# Reading a minibinder's interface with a ChrR-like cupin

The starting design was an 80-residue minibinder that laid its first helix across the strands and neighboring loops of its target, a ChrR-like cupin domain-containing protein from Actinomycetota. All structures and binding outcomes here were computed, not measured.

Target sequence: MDIFKVHEENLEWVPADFPRAQMKVLYMDTRGGGQILLLHFDPYCDMPAHVHASSGEAAYVLEGELRQEGPEGEEVYPKGSFAFYPAGVDHGPYFTAEEGCTIISIFDGPLM

Starting binder: MRIKRRLRNNPDIRYYLIFAIQTASAKGEISAEQARSVLRTVIEAFREARGKDTVEISVEVDPETAEALEEIFDEAAELQ

Modelled complex:
Amino acid sequence: MDIFKVHEENLEWVPADFPRAQMKVLYMDTRGGGQILLLHFDPYCDMPAHVHASSGEAAYVLEGELRQEGPEGEEVYPKGSFAFYPAGVDHGPYFTAEEGCTIISIFDGPLM
Amino acid sequence: MRIKRRLRNNPDIRYYLIFAIQTASAKGEISAEQARSVLRTVIEAFREARGKDTVEISVEVDPETAEALEEIFDEAAELQ
Repeated sequence: MDIFKVHEENLEWVPADFPRAQMKVLYMDTRGGGQILLLHFDPYCDMPAHVHASSGEAAYVLEGELRQEGPEGEEVYPKGSFAFYPAGVDHGPYFTAEEGCTIISIFDGPLM
Repeated sequence: MRIKRRLRNNPDIRYYLIFAIQTASAKGEISAEQARSVLRTVIEAFREARGKDTVEISVEVDPETAEALEEIFDEAAELQ
């Protein structure tokens, strides 16, 4: 197997699974080892809560800010924020404001 | 050329198709214009297949693109 290389600027954004969001697939391991995505959320995007039963997800904020309503008010996750969501753990909802947000998401297994 | 395929309605297959077509475009194997058109069709096909067991994809492309796409669809059909 050879080293896989791509520059994200040579990939085109395509619609993600929900409104106001786009994605690029940087890499996918066709043997069920997971995938690596860039995700862009437009300003004022709502991301519903979700869970991945078969894979953990690492998420890192590359640009902008993700926001979440918490018990003590609004929480803001700027560039440099990181979270790991174990398989089966519900996460979200999140939203964006005028800044929007771009993240890299790394899944360690299949989506189903 | 017209390529028509029926695939399992599986999010891993959708992500593979996006990955493979985007990568082929980045390598110059499929023109950016053809890749953009095919990706739009694939994504719309999965949206229309919501709640169904299979997705039908039908695209019109030039012969060179058709050859690359047939290999991509064959690989997608072999995913678990």

On that helix, Tyr15, Ile18 and Phe19 covered a hydrophobic patch around the target's Met23, Val25 and Met28, flanked by Asp12 and Gln22, which hydrogen-bonded to the target backbone. Binder Arg14 formed a salt bridge with target Asp17. From the second helix, Arg36 paired with target Glu12, while Leu39 and Ile43 rested against target Val14.

## 1. Positions 12, 22 and 58

With phenylalanine in place of Asp12 and aspartate in place of both Gln22 and Ser58, the binder's predicted affinity fell sharply. No reliable bound arrangement emerged. Asp12 had bonded to the backbone of target Leu111, and Gln22 to that of Glu12 and Val25, while Ser58 had made no lasting contact. Losing those bonds or bringing an acid near target Glu12 may have hurt.

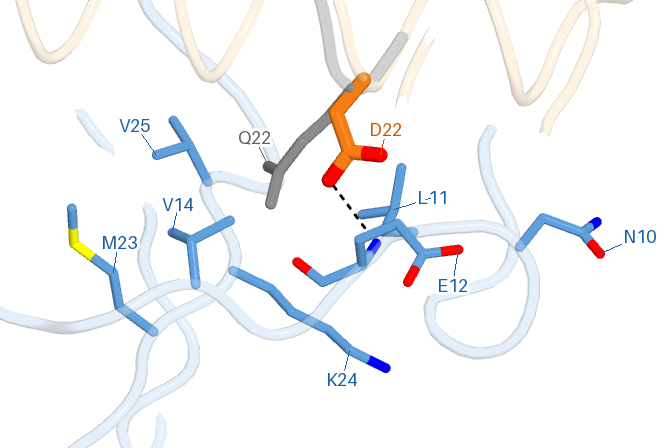
Aspartate (orange) in place of Gln22 (gray), with target residues including Glu12 and Val25 in blue. In every panel, a dashed line is a polar contact in that particular model; the text goes by what most predictions agree on, which may be fewer bonds.

## 2. Positions 19, 22 and 65

Histidine in place of Phe19, asparagine in place of Gln22 and aspartate in place of Thr65 left predicted affinity about unchanged. Asn22 bonded to the backbone of target Glu12 but not Val25, whereas His19 kept most of the ring's packing and bonded to that Val25 backbone, perhaps compensating. Position 65 stayed out of the interface.

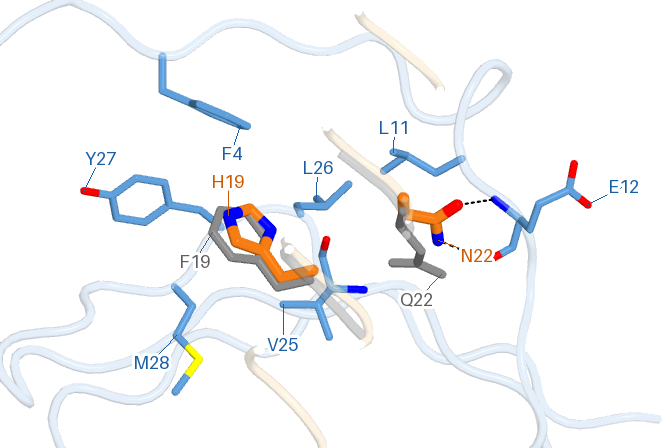
Histidine in place of Phe19 and asparagine in place of Gln22, with target Phe4, Glu12 and Val25.

## 3. Position 16

The mutant with phenylalanine in place of Tyr16 ranked about level with the start. Either ring lay against target Met28 and Thr30, suggesting that the hydroxyl contributed little.

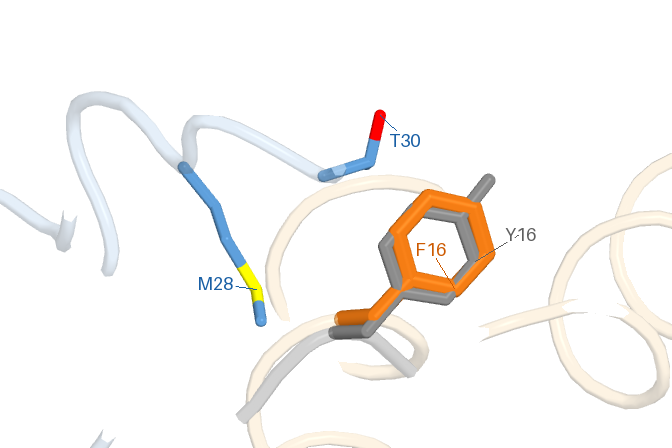
Phenylalanine in place of Tyr16, with target Met28 and Thr30.

## 4. Positions 18, 22 and 26

Valine in place of Ile18, arginine in place of Gln22 and glutamate in place of Ala26 were together disfavored by the calculation. The mutant could not be placed with confidence. Ile18 had covered target Val14, Met23 and Val25, and Ala26 had touched target Asn10, so thinner packing at 18 or crowding at 22 and 26 were possible causes.

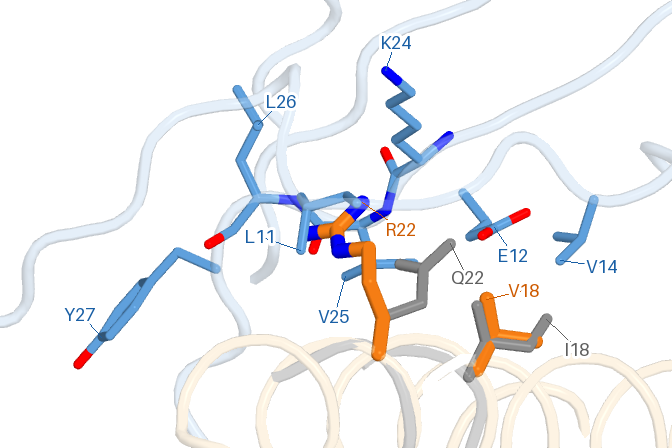
Arginine in place of Gln22 and valine in place of Ile18, laid onto the earlier pose beside target Glu12, Val14 and Val25.

## 5. Positions 11, 12 and 47

Arginine in place of both Pro11 and Asp12, with glutamine in place of Arg47, made little difference to the ranking. Arg11 formed a salt bridge with target Asp17. Arg12 met target Met28 and bonded to the backbone of Thr30 instead of Leu111, so gains may have balanced losses. Arg47 had only grazed the target.

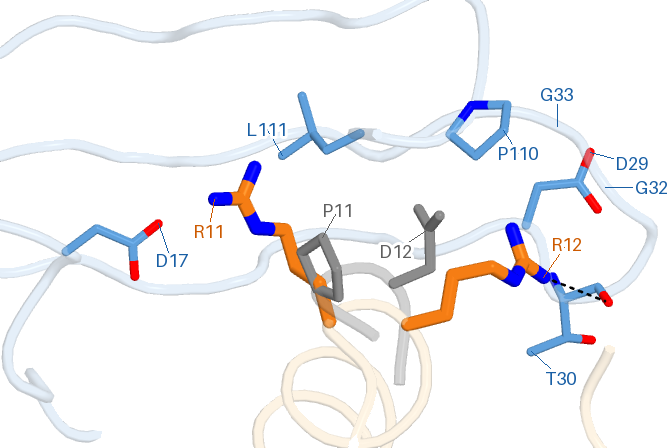
Arginine in place of Pro11 and Asp12, with target Asp17, Thr30 and Leu111.

## 6. Position 15

With isoleucine in place of Tyr15, predicted affinity rose. Tyrosine had contacted target Met23, Leu37 and Leu111; isoleucine kept the first two and added Val25, Met28 and Gln35. A compact, branched side chain apparently fitted the strand surface better, although some nearby contacts lapsed, including Gln22's bond to target Glu12. This became the best design so far.

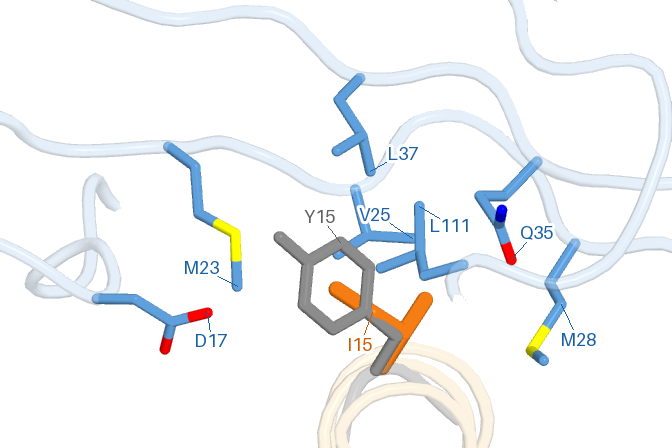
Isoleucine in place of Tyr15, with target Met23, Val25, Met28, Gln35 and Leu37.

## 7. Position 25

Lysine in place of Ser25 ranked about the same as the Ile15 design. Serine had made no consistent contact, and lysine reached the backbone of target Asn10. That hydrogen bond brought no clear gain, possibly because water competes well at an interface's edge, and the mutant was not kept.

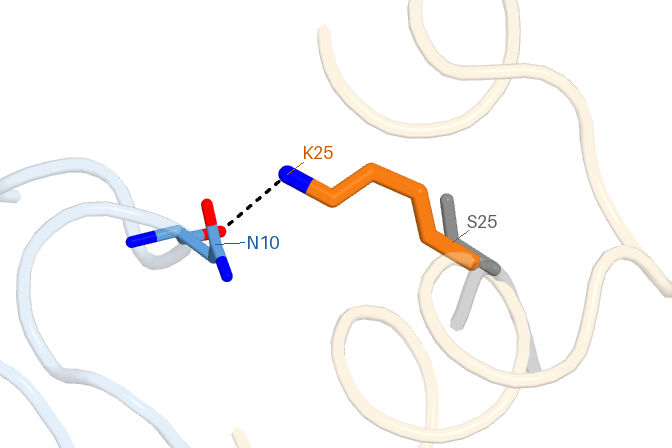
Lysine in place of Ser25, with target Asn10.

## 8. Positions 12, 18 and 23

Alanine in place of Asp12, asparagine in place of Ile18 and phenylalanine in place of Thr23 greatly decreased predicted affinity. The binding geometry was uncertain. Alanine could not supply Asp12's side-chain hydrogen bonding, asparagine put a polar group where Ile18 had met target Val25, and phenylalanine added bulk near target Phe4. Any of these might have contributed.

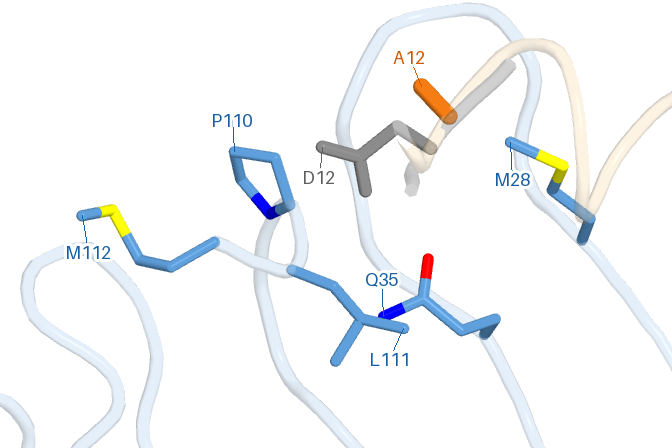
Alanine in place of Asp12, with target Pro110, Leu111 and Met112.

## 9. Position 43

With valine in place of Ile43, predicted affinity held roughly steady. The smaller side chain kept target Pro15 but lost Val14, which binder Ile18 now touched again, perhaps making up the difference.

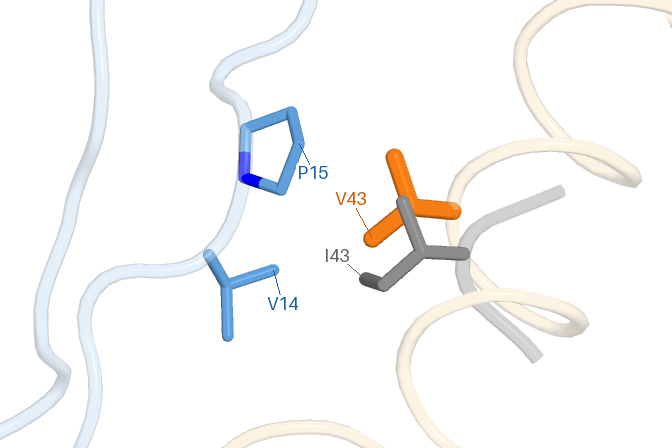
Valine in place of Ile43, with target Val14 and Pro15.

## 10. Position 32

Proline in place of Ala32 was neither favored nor disfavored by the calculation. Neither residue engaged the target from this spot on the second helix.

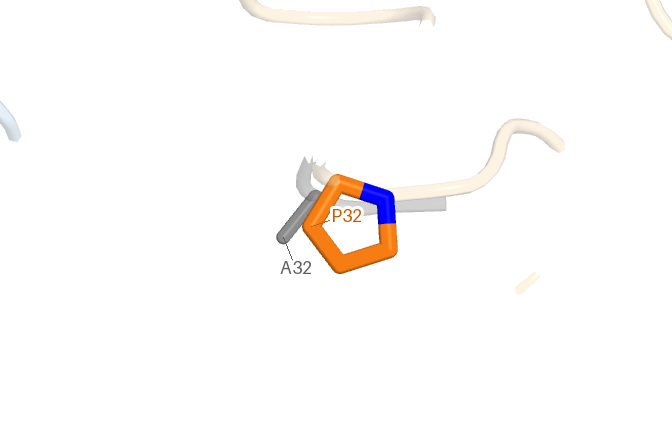
Proline in place of Ala32, with no target residue close enough to draw.

## 11. Positions 11, 18 and 19

The mutant with methionine in place of Pro11, tryptophan in place of Ile18 and asparagine in place of Phe19 ranked far lower. It gave no trustworthy complex. Pro11 had rested on target Leu111 and Met112, and Phe19 on target Phe4, Val25, Tyr27 and Met28. Removing the aromatic ring at 19 while enlarging its neighbor plausibly disrupted the central packing.

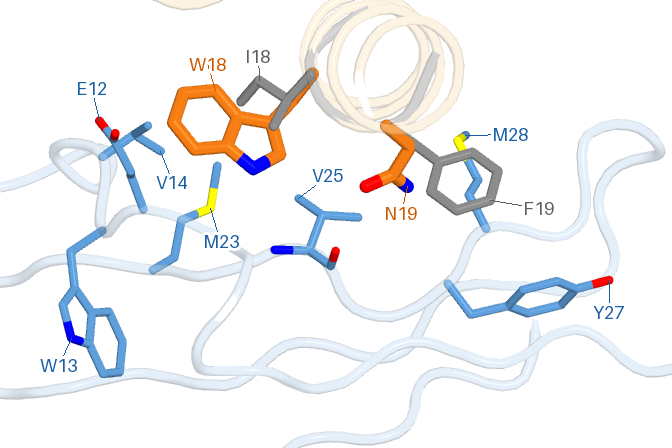
Tryptophan in place of Ile18 and asparagine in place of Phe19, laid onto the earlier pose beside target Val14, Val25 and Tyr27.

## 12. Positions 14, 19 and 22

Lysine in place of Arg14, tryptophan in place of Phe19 and asparagine in place of Gln22 increased predicted affinity. Lys14 preserved the salt bridge to target Asp17. Trp19 kept phenylalanine's packing partners and added a hydrogen bond to the backbone of target Leu26, something an indole NH can offer and a phenyl ring cannot. Gln22 had been touching only target Leu11, whereas Asn22 also met Glu12 and bonded to its backbone.

The new bonds probably helped, though no replacement was tested alone. All three joined Ile15 in the best design so far.

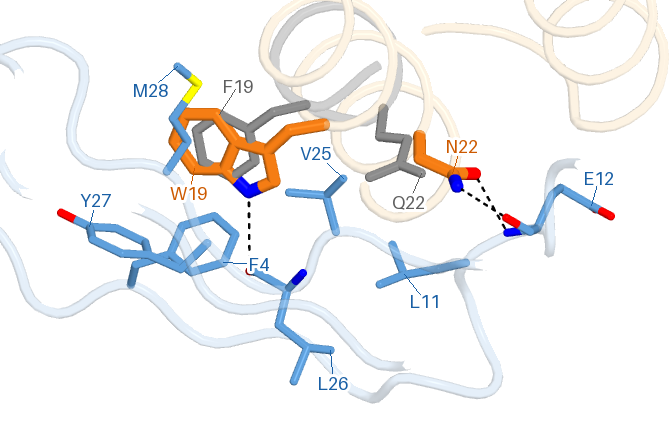
Tryptophan in place of Phe19 and asparagine in place of Gln22, with target Phe4, Leu11, Glu12 and Leu26.

## 13. Positions 18, 19 and 22

With leucine in place of both Ile18 and Trp19, and histidine in place of Asn22, predicted affinity fell steeply. The new contacts could not be reliably assigned. Leucine lacked the broad ring and the donor with which Trp19 had bonded to target Leu26, but the altered shapes at 18 and 22 could also have mattered.

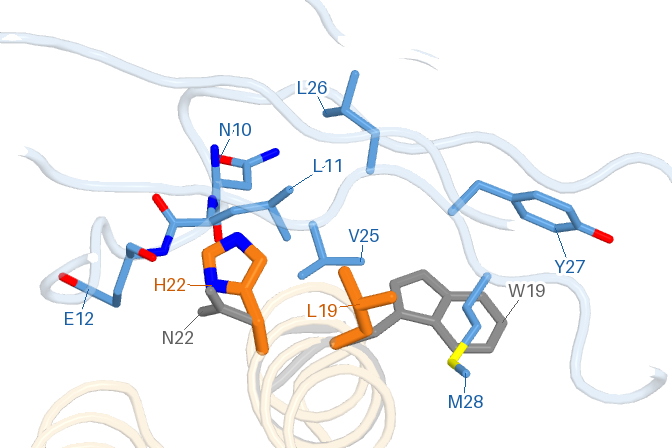
Leucine in place of Trp19 and histidine in place of Asn22, laid onto the earlier pose beside target Glu12, Val25 and Leu26.

## 14. Positions 12, 15 and 22

Glutamate in place of Asp12, tyrosine in place of Ile15 and aspartate in place of Asn22 were strongly disfavored as a set. The calculation found no convincing placement. This mutant undid the earlier gain at 15, lengthened the side chain bonded to target Leu111, and traded an amide for an acid beside target Glu12, where repulsion seemed likely.

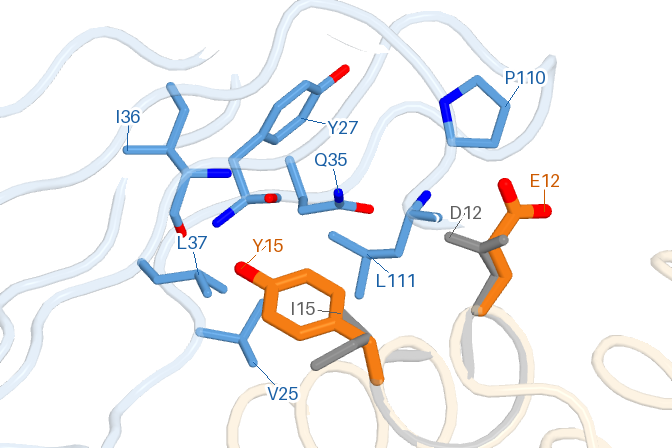
Tyrosine in place of Ile15 and glutamate in place of Asp12, laid onto the earlier pose beside target Val25, Gln35 and Leu111.

## 15. Position 12

Leucine in place of Asp12 ranked lower than the best design so far. It nestled against target Met28, Gly33 and Pro110 but lost the bond to the Leu111 backbone. Since the arginine tolerated earlier had found another backbone partner, hydrogen bonding seemed more valuable here than extra hydrophobic contact.

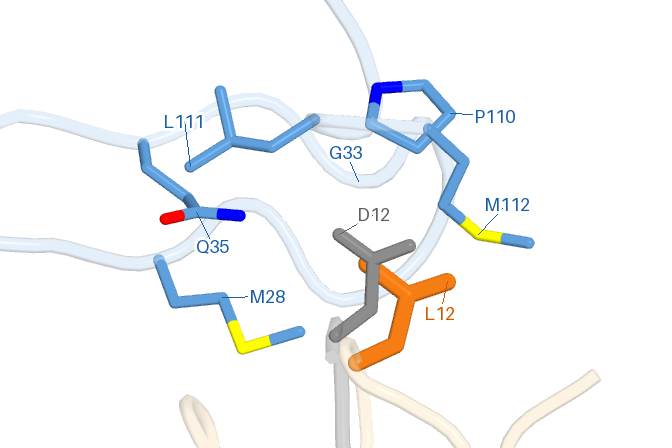
Leucine in place of Asp12, with target Met28, Gly33, Pro110 and Leu111.

## 16. Positions 1, 25 and 43

With glycine in place of Met1, lysine in place of Ser25 and valine in place of Ile43, predicted affinity rose. Lys25 again bonded to the backbone of target Asn10, but now also lay against Asn10 and Glu12 and formed a salt bridge with the latter. Val43 retained target Val14 and Pro15, and position 1 had no stable contact either way.

Lys25 and Val43 had each been neutral in an earlier background. The new salt bridge offered a plausible explanation for the difference, but the gain belonged to the combination, and all three replacements were kept.

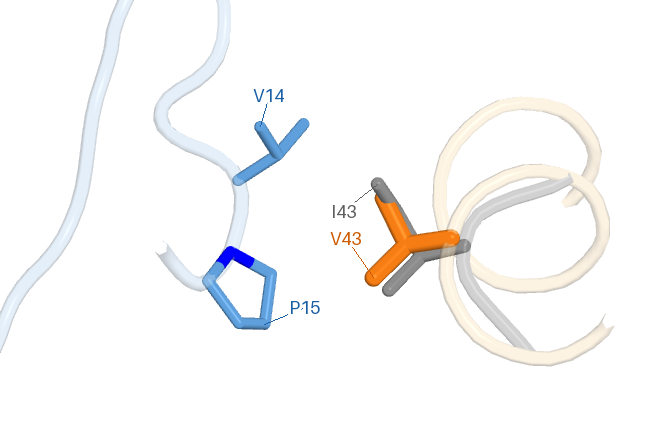
Valine in place of Ile43, with target Val14 and Pro15.

## What this target wanted

Mutant 16 was the best overall, ranking far above the start with a confidently predicted interface. It carried Gly1, Lys14, Ile15, Trp19, Asn22, Lys25 and Val43.

Final binder: GRIKRRLRNNPDIKIYLIWAINTAKAKGEISAEQARSVLRTVVEAFREARGKDTVEISVEVDPETAEALEEIFDEAAELQ

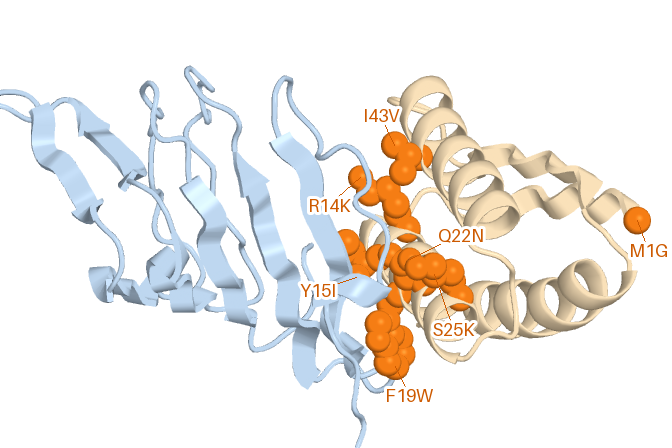
The final complex, with the target pale blue, the binder pale orange and side chains that differ from the start as orange spheres.

The predictions favored a hydrophobic center on the binder's first helix, with isoleucines at 15 and 18 and aromatic rings at 16 and 19 covering the region around target Val25 and Met28. Only Ile15 showed a gain in isolation; Trp19, with its backbone bond, arrived in a favored combination. Aliphatic residues at 39 and 43 extended the packing over target Val14.

Around that center, the favored designs placed backbone hydrogen-bonding partners at 12 and 22, and positive charges at 14 for target Asp17 and at 25 and 36 for target Glu12.

The calculation argued against leucine at 12 and tyrosine at 15. More tentatively, because these came only in combinations, it also disfavored replacing Ile18, losing the ring at 19, and putting aspartate, arginine or histidine at 22, where a neutral amide fared best.